The starting design was a 122-residue nanobody that lay against a helical surface of a TolC family protein from Christiangramia and reached the end of its chain. The target sequence may represent a single domain of that protein. All structures and changes in binding described here came from computation, not from experiment.

Target sequence: MKLKLILLSIFLCFCTDLSSQKKLNRPSGIVGIKSIDSIVAQSFDLYDLLFDYETRIKEGELLCPEDICEVEKIFLNSENIIQEAIAAKVHFKKKNVITRTQATIHLEKAKRAVYYSRTASEKILLAQNVNYE

Starting nanobody: QVQLAESGGGLVQAGGSLRLSCAASGRTDLLLFMGWFRQAPGKERDFVAGIFWASGSTYYADSVKGRFTITRDNYKNTLYLQMDSLKPEDTAVYYCKGSYRDEARGRFSPVWGQGTLVTVSS

Structure prediction before any mutation:
């Protein structure tokens, strides 16, 4: 009863937020700077995995403990990637203007994906902390 | 493991303020989340406010938004709840809860403090 009521509340929240939201897309191609391309790949790998969890929750699935463990990993990895992305300018500041522009665009898309992932994973985990023993 | 100890509860008149503290000790590097819950007599334990330790992101129950403020001191590994504009309906036992990485279980597990009583008189 209590868990169903809280999951319904979370579901209503997600439905409200997700009904106006569209999936973020990876940048086309790569920049060619290993550190930047790694940040972008990791950001969207976490985002895609989290988007799948959100879809499953929106469709009424109750996440099992192993799924919650994966969401916890997504949260912690998202925080680490955010810190790397904030510091990333050092990796391309001496490149030509075309490369710097590409790196900036790709990095901003990665930041949007990973900031979203941190917030969404926090909301899923908050619901677990409210209900979990 | 992680241990939690609350302090700061007491009796206060309506409109007054209190600050609760929750000191975390032990393997505090394992913390994911810390928060405050409260239980009034005859009621279920309700979420009040929480913070994700790595990000610093804060969350509040609607009933306390604008009146309560959760903060942390990373140096002391201490969580604070500043409670302003207190109302008689805030009377409850306030519990500190942590969620920590439990290596034996391979997942996060809860830990609770002992609780501290807050009484708000009219």
């Amino acid at each position: 009863m209590k868990l169903k009521l809280i999951l319904l509340s979370i579901f209503l929240c997600f439905c409200t937020d997700l009904s106006s939201q569209k999936k973020l897309n990876r940048p086309s191609g790569i920049v060619g700077i290993k550190s930047i391309d790694s940040i972008v790949a990791q950001s969207f790998d976490l985002y895609d995995l989290l988007f799948d969890y959100e879809t499953r929750i929106k469709e009424g699935e109750l996440l099992c403990p192993e799924d919650i463990c994966e969401v916890e990993k997504i949260f912690l990895n998202s925080e680490n990637i955010i810190q790397e992305a904030i510091a990333a300018k050092v990796h391309f500041k001496k490149k030509n203007v075309i490369t710097r522009t590409q790196a900036t665009i790709h990095l901003e898309k990665a930041k949007r994906a990973v900031y979203y992932s941190r917030t969404a994973s926090e909301k899923i985990l908050l619901a677990q902390n409210v209900n979990y023993e | 493991q992680v241990q939690l100890a609350e302090s700061g509860g007491g009796l206060v008149q309506a409109g007054g303020s209190l600050r609760l503290s929750c000191a975390a000790s032990g393997r505090t590097d394992l913390l994911l989340f810390m928060g405050w819950f409260r239980q009034a007599p005859g009621k279920e334990r309700d979420f009040v406010a929480g913070i994700f330790w790595a990000s610093g992101s804060t969350y509040y129950a609607d009933s306390v938004k604008g009146r309560f403020t959760i903060t942390r001191d990373n140096y002391k590994n201490t969580l604070y709840l500043q409670m302003d504009s207190l109302k008689p309906e805030d009377t409850a036992v306030y519990y500190c809860k942590g969620s920590y990485r439990d290596e034996a279980r391979g997942r996060f597990s809860p830990v609770w403090g002992q609780g501290t009583l807050v009484t708000v008189s009219s």

Residues were numbered sequentially along each chain, not by an antibody scheme. In CDR1, Leu32 packed against the target's Glu72, Phe75 and Leu76, and Phe33 against its Leu126 and Asn129. In CDR2, Phe52 lay on target residues Phe75, Glu122, Leu125 and Leu126, and Ala54 met Phe75, while Ser55, Ser57 and Tyr59 hydrogen-bonded to the target's Glu122. Framework residues Phe37 and Phe47 covered its Val130. In CDR3, Phe108 rested on the target's Glu72, while Lys97 and Pro110, with the framework's Trp112, engaged the end of the target chain. Each mutant was compared with the parent sequence, the best design up to that point.

Mutant 1 changed Ser55 to Thr, Ser99 to Arg and Phe108 to Leu. Predicted binding was much weaker, and no reliable complex emerged. In the parent, Ser55 had fitted against the target's Phe75 and Arg118 while bonding to Glu122, Ser99 had grazed its Asn129, and Phe108 had lain on its Glu72. Threonine keeps the hydroxyl but adds a methyl group, and arginine is far larger than serine, so crowding at either site was possible.

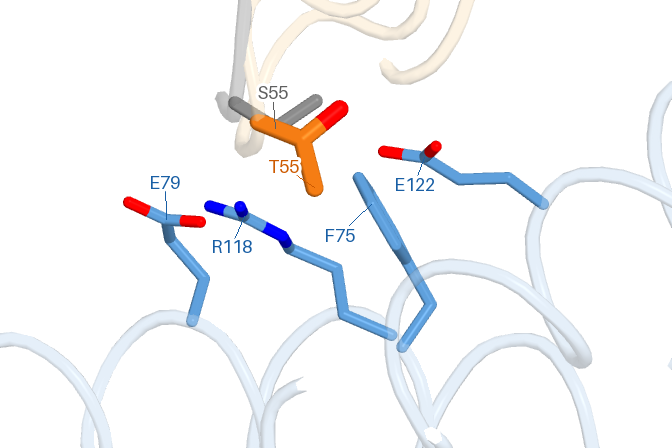
Ser55 to Thr, laid onto the parent pose near target Phe75, Arg118 and Glu122, with the old side chain gray, the new one orange and target residues blue. These views use one predicted model apiece and draw its polar contacts as dashes; the text follows the consensus of the predictions, so the two can differ.

Mutant 2 combined Leu32 to Tyr, Phe33 to Gly and Ala54 to Trp, which together were expected to hurt binding severely. Its position on the target could not be established. Glycine removed the ring that had covered the target's Leu126 and Asn129, while the other replacements put large rings where smaller side chains had met its Phe75. Lost packing and crowding may both have contributed.

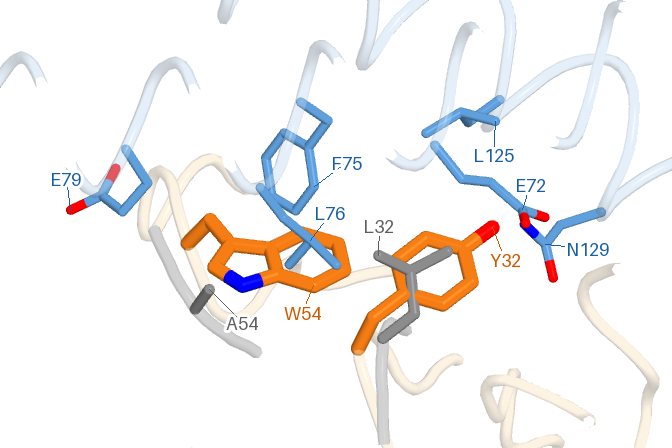
Leu32 to Tyr and Ala54 to Trp, overlaid on the parent pose beside target Glu72, Phe75, Leu76 and Glu79.

Changing Ala54 to Phe and Ser55 to Asn in mutant 3 also made predicted binding far weaker, with no dependable pose. Both original residues had packed on the target's Phe75, and Ser55 had bonded to its Glu122. This turn of CDR2 may have lain too close to the target to accept two larger side chains.

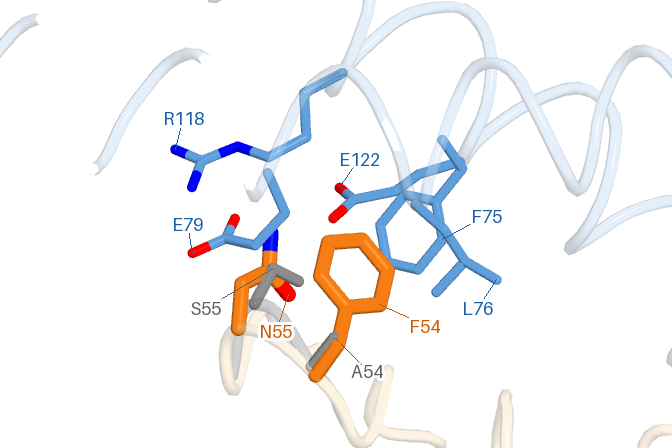
Ala54 to Phe and Ser55 to Asn, superimposed on the parent pose near target Phe75, Arg118 and Glu122.

Mutant 4 carried Leu30 to Ser and Ser109 to Val, and its predicted binding was stronger. Neither position touched the target consistently before or after, although the neighboring Phe108 gained packing on the target's Leu76. An effect on loop shape was conceivable, but the contacts of the replaced residues did not explain the gain. This mutant became the parent sequence.

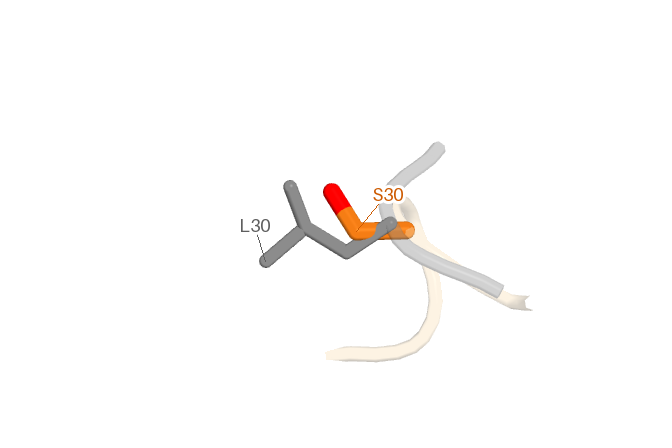
Leu30 to Ser, with no target residue near enough to be drawn.

In mutant 5, Leu32 to Lys, Arg101 to Ala and Phe108 to Leu were together expected to help binding, and the pose shifted. Leu32 had packed on the target's Glu72 and Phe75, whereas Lys32 lay along Phe75 and Leu76 and formed a salt bridge with Glu79. Lysine plausibly suited this site because its hydrocarbon stem could cover nonpolar residues while its charged tip reached an acidic one. Position 108 kept its contact with the target's Glu72 and exchanged Leu76 for Phe75. Ala101 just brushed the target's Leu76, where arginine had made no lasting contact.

Elsewhere, the nanobody's Arg107 gained a salt bridge with the target's Glu72, while Phe33, Phe37 and Phe52 lost packing on target Asn129, Val130 and Leu125, respectively. Leu108 had also appeared in mutant 1, so its value probably depended on the accompanying replacements. All three changes were carried into the new parent.

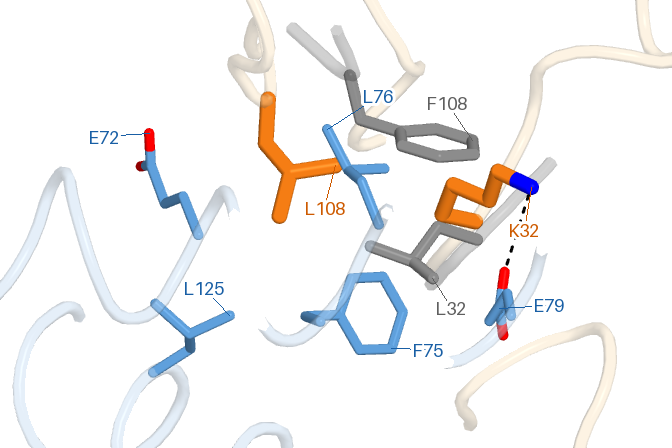
Leu32 to Lys and Phe108 to Leu, with the old binder laid onto the new pose, beside target Glu72, Phe75, Leu76 and Glu79.

Mutant 6 changed Thr28 to Gln, Ala54 to Asn and Leu108 to Ile. Predicted binding fell sharply, and the model settled on no clear arrangement. Thr28 had been outside the interface, Ala54 had only skimmed the target's Glu79 and Arg118, and Leu108 had packed on its Glu72 and Phe75. Isoleucine branches nearer the backbone than leucine and may have fitted less well, although added bulk at position 54 was another candidate.

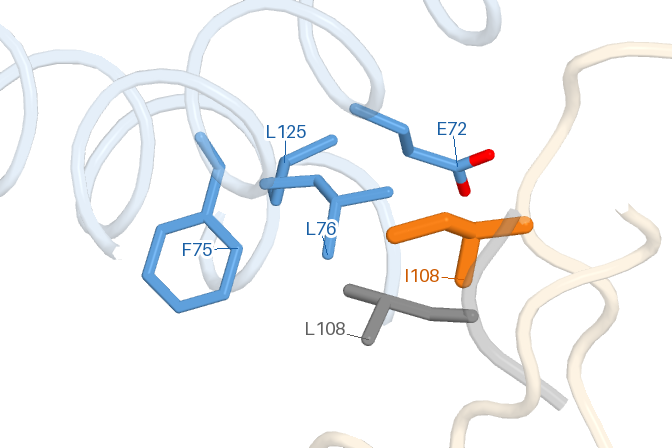
Leu108 to Ile near target Glu72, Phe75 and Leu76.

Leu31 to Ile, Lys32 to Leu and Leu108 to Ile, in mutant 7, were expected to hurt binding badly, and the pose was again uncertain. Leu31 had no regular partner on the target. Restoring leucine at position 32 removed the charge that had paired with the target's Glu79. Because leucine had served there in the starting design, the trouble may have lain in the combination, or in Ile108, which this mutant shared with mutant 6.

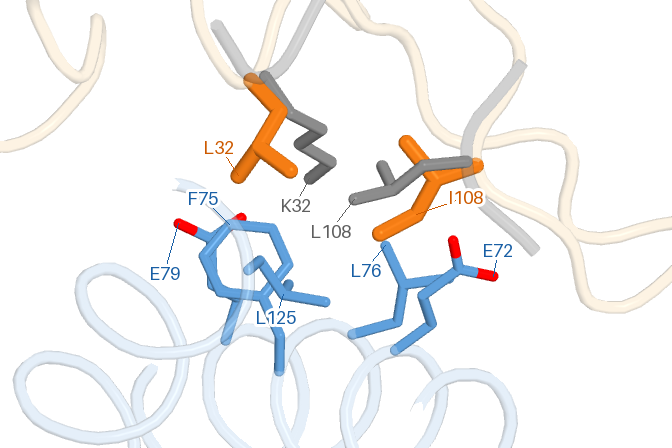
Lys32 to Leu and Leu108 to Ile, placed on the parent pose beside target Glu72, Phe75, Leu76 and Glu79.

Mutant 8, with Ser57 to Asn, Ala101 to Asn and Arg107 to Ser, left predicted binding essentially unchanged. Asn57 kept the hydrogen bond to the target's Glu122 and added one to Thr119. Asn101 packed on the target's Leu76, and Tyr59 gained packing on its Glu122. Ser107, however, gave up the salt bridge to the target's Glu72 and only grazed Glu72 and Leu76. Gains and losses may have cancelled, and the parent was retained.

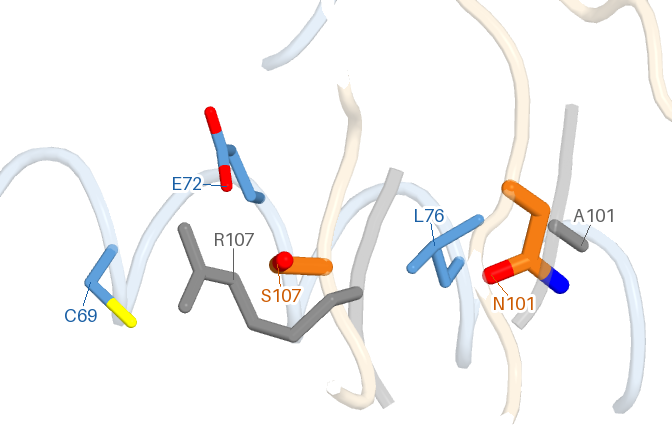
Ala101 to Asn and Arg107 to Ser near target Cys69, Glu72 and Leu76.

For mutant 9, Phe52 to Lys and Arg107 to Lys, predicted binding was far weaker and no credible pose was found. Phe52 had packed on the target's Phe75 and Glu122, and Arg107 had paired with its Glu72. Lysine preserved the charge at position 107, where even serine had been accommodated, so losing the ring at position 52 seemed the likelier cause.

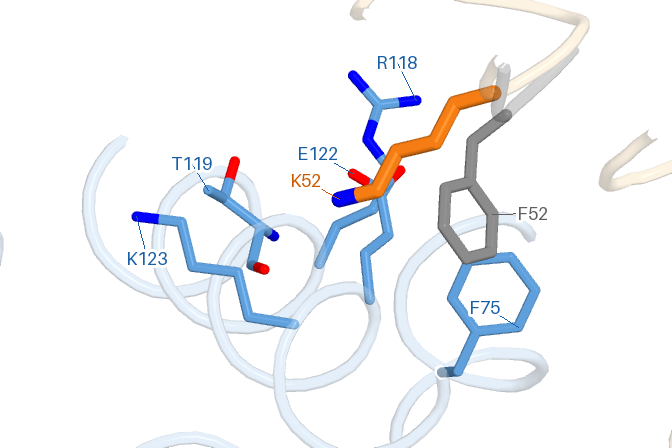
Phe52 to Lys, overlaid on the parent pose near target Phe75, Arg118 and Glu122.

Mutant 10 introduced Phe52 to Arg, Tyr59 to Trp and Arg107 to Val. These were expected to hurt binding greatly and left the complex poorly defined. Tyr59 had bonded to the target's Glu122 and packed on Lys123 and Leu126, and tryptophan lacks its hydroxyl. Valine could not form the salt bridge to the target's Glu72, and a charged residue again took the place of the ring beside its Phe75.

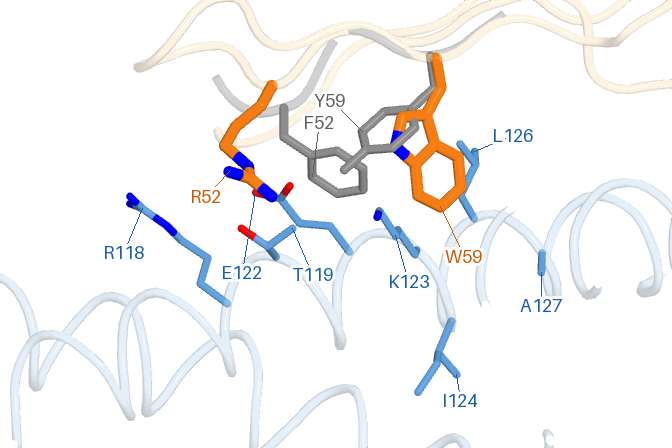
Phe52 to Arg and Tyr59 to Trp, set on the parent pose near target Glu122, Lys123 and Leu126.

Lys32 to Phe, Phe52 to Tyr and Leu108 to Asn gave mutant 11 much weaker predicted binding and no trustworthy placement. All three parent residues had packed on the target's Phe75. The replacements removed the charge facing the target's Glu79 and brought two polar groups toward a largely nonpolar patch, any of which could have been costly.

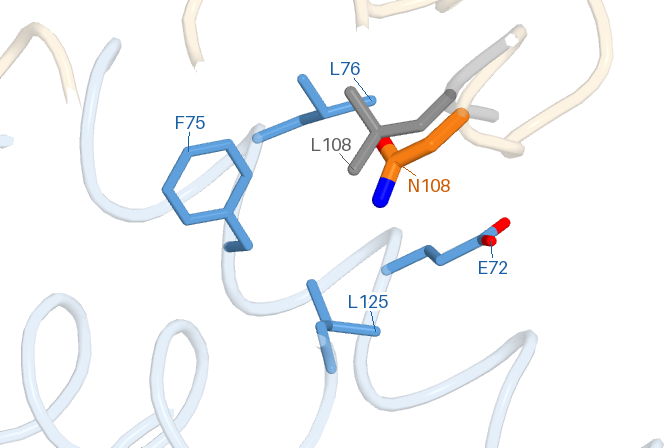
Leu108 to Asn, superimposed on the parent pose beside target Glu72, Phe75 and Leu76.

Mutant 12 paired Lys32 to Met with Ser57 to Ile. Binding was predicted to be far weaker, and the pose was unresolved. Methionine resembles the stem of lysine but cannot form a salt bridge with the target's Glu79. Isoleucine put a branched, nonpolar group where serine had bonded to its Glu122. Both changes therefore left an acidic target residue with less polar company.

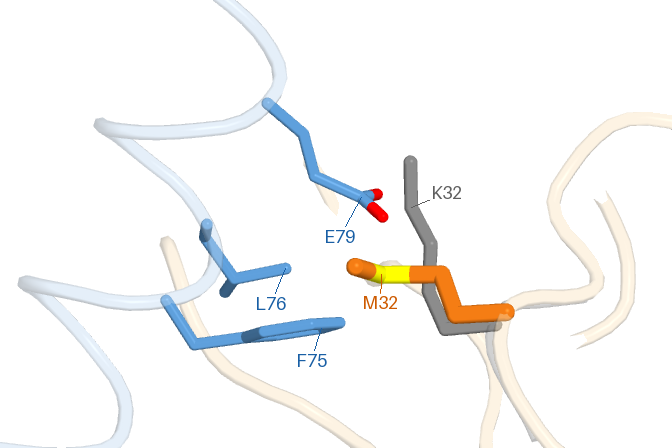
Lys32 to Met, laid onto the parent pose near target Phe75, Leu76 and Glu79.

In mutant 13, Phe33 to Thr, Ser57 to Ala and Gly106 to Arg were expected to hurt binding considerably, and no firm pose resulted. Threonine offered less surface than the ring that had covered the target's Leu126, and alanine could not bond to its Glu122. Gly106 had lightly touched target Glu72, Lys73 and Leu76, where arginine might have crowded the loop or repelled Lys73.

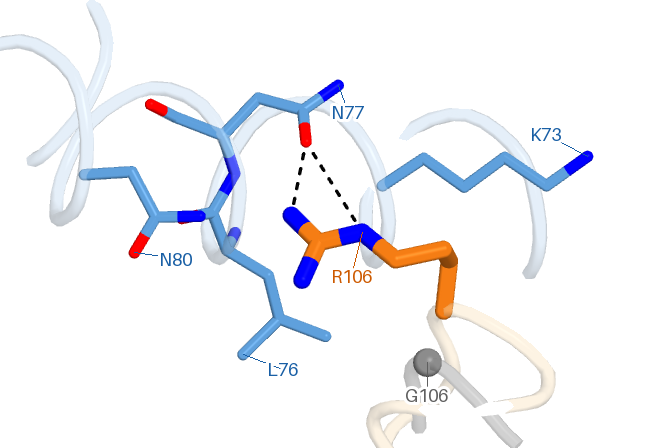
Gly106 to Arg near target Lys73, Leu76 and Asn80.

With Ser57 to Met and Leu108 to Pro, mutant 14 had much weaker predicted binding and could not be placed with certainty. Methionine removed the hydroxyl directed at the target's Glu122. Proline shortened the side chain that had packed on its Glu72 and Phe75, and may also have distorted CDR3 by restricting the backbone.

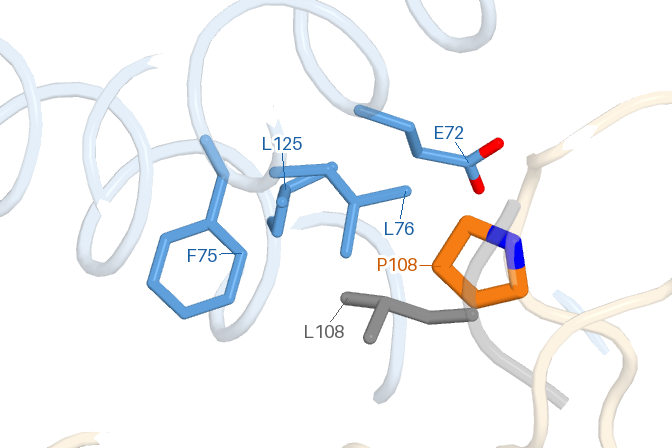
Leu108 to Pro beside target Glu72, Phe75 and Leu76.

Mutant 15 changed Trp53 to Leu, Ala54 to Gly and Ser99 to Leu, and predicted binding was stronger. Positions 53 and 99 made no persistent target contact in either form, and Gly54, like alanine, only skimmed the target's Glu79 and Arg118. Ser57 lost its hydrogen bond to the target's Glu122, so that bond was evidently dispensable here. Smaller residues may have eased the CDR2 turn, but the contacts did not account for the improvement. This mutant became the parent.

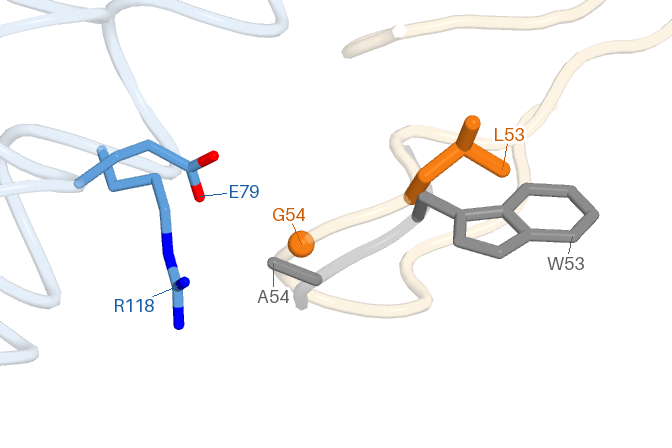
Trp53 to Leu and Ala54 to Gly near target Glu79 and Arg118.

Phe33 to Trp, Phe52 to Asn and Arg105 to Gln, in mutant 16, were expected to hurt binding heavily and yielded no convincing complex. Arg105 had made only marginal contact with the target's Lys73. The other replacements probably mattered more, since one enlarged the ring on the target's Leu126 and the other removed the ring on its Phe75 and Glu122.

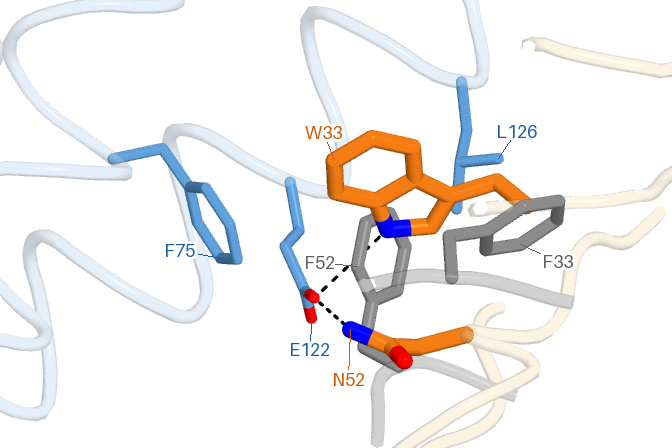
Phe33 to Trp and Phe52 to Asn near target Phe75, Glu122 and Leu126.

Mutant 17 carried Ser55 to Thr and Glu103 to Ser, and its predicted binding was far weaker. Thr55 nevertheless kept serine's packing on the target's Arg118 and hydrogen bond to Glu122, and added packing on Glu122. Ser103 lost only faint contacts with the target's Leu76 and Asn80. These differences did not explain so large a decline. Thr55 had also occurred in mutant 1, but was never tested alone.

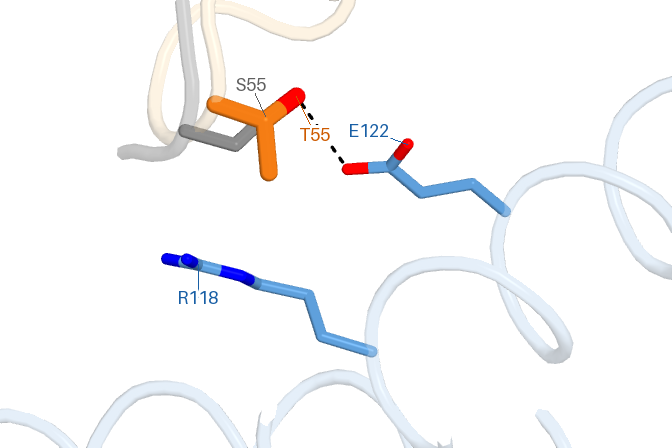
Ser55 to Thr beside target Arg118 and Glu122.

The best design overall was mutant 15, which accumulated Leu30 to Ser, Leu32 to Lys, Trp53 to Leu, Ala54 to Gly, Ser99 to Leu, Arg101 to Ala, Phe108 to Leu and Ser109 to Val. Its predicted binding was far stronger than that of the starting design, and its interface was modelled with confidence.

Final nanobody: QVQLAESGGGLVQAGGSLRLSCAASGRTDSLKFMGWFRQAPGKERDFVAGIFLGSGSTYYADSVKGRFTITRDNYKNTLYLQMDSLKPEDTAVYYCKGLYADEARGRLVPVWGQGTLVTVSS

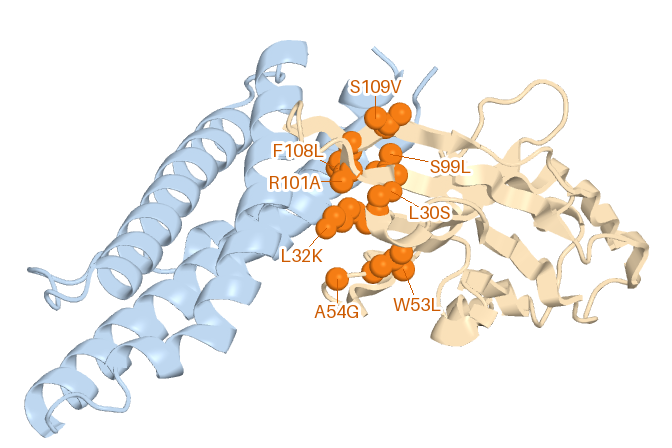
The whole final complex, with the target pale blue, the nanobody pale orange and the side chains that differ from the start as orange spheres.

Overall, the predictions favored nonpolar packing on two target patches, with polar partners for the adjacent glutamates. At the target's Phe75 and Leu76, they favored Lys32, which also paired with Glu79, and Leu108, whose backbone bonded to Glu72 in the final complex. Phe52 spanned the target's Phe75 and Glu122, and the hydroxyls of Ser55 and Tyr59 bonded to Glu122. At the target's Leu126 and Val130, the favored cover was aromatic, from Phe33, Phe37, Phe47 and Tyr59, while Lys97 bonded to the backbone of its Asn129. Arg107 ended on the target's Cys69, and its earlier salt bridge appeared optional.

The predictions disfavored mutants that replaced Phe33, Phe52 or Ser55, enlarged position 54, put a nonpolar residue at 57, removed Lys32 once it was present, or placed isoleucine, asparagine or proline at 108. Because every mutant carried several replacements, these preferences were inferred from recurring patterns and were not established for any single residue.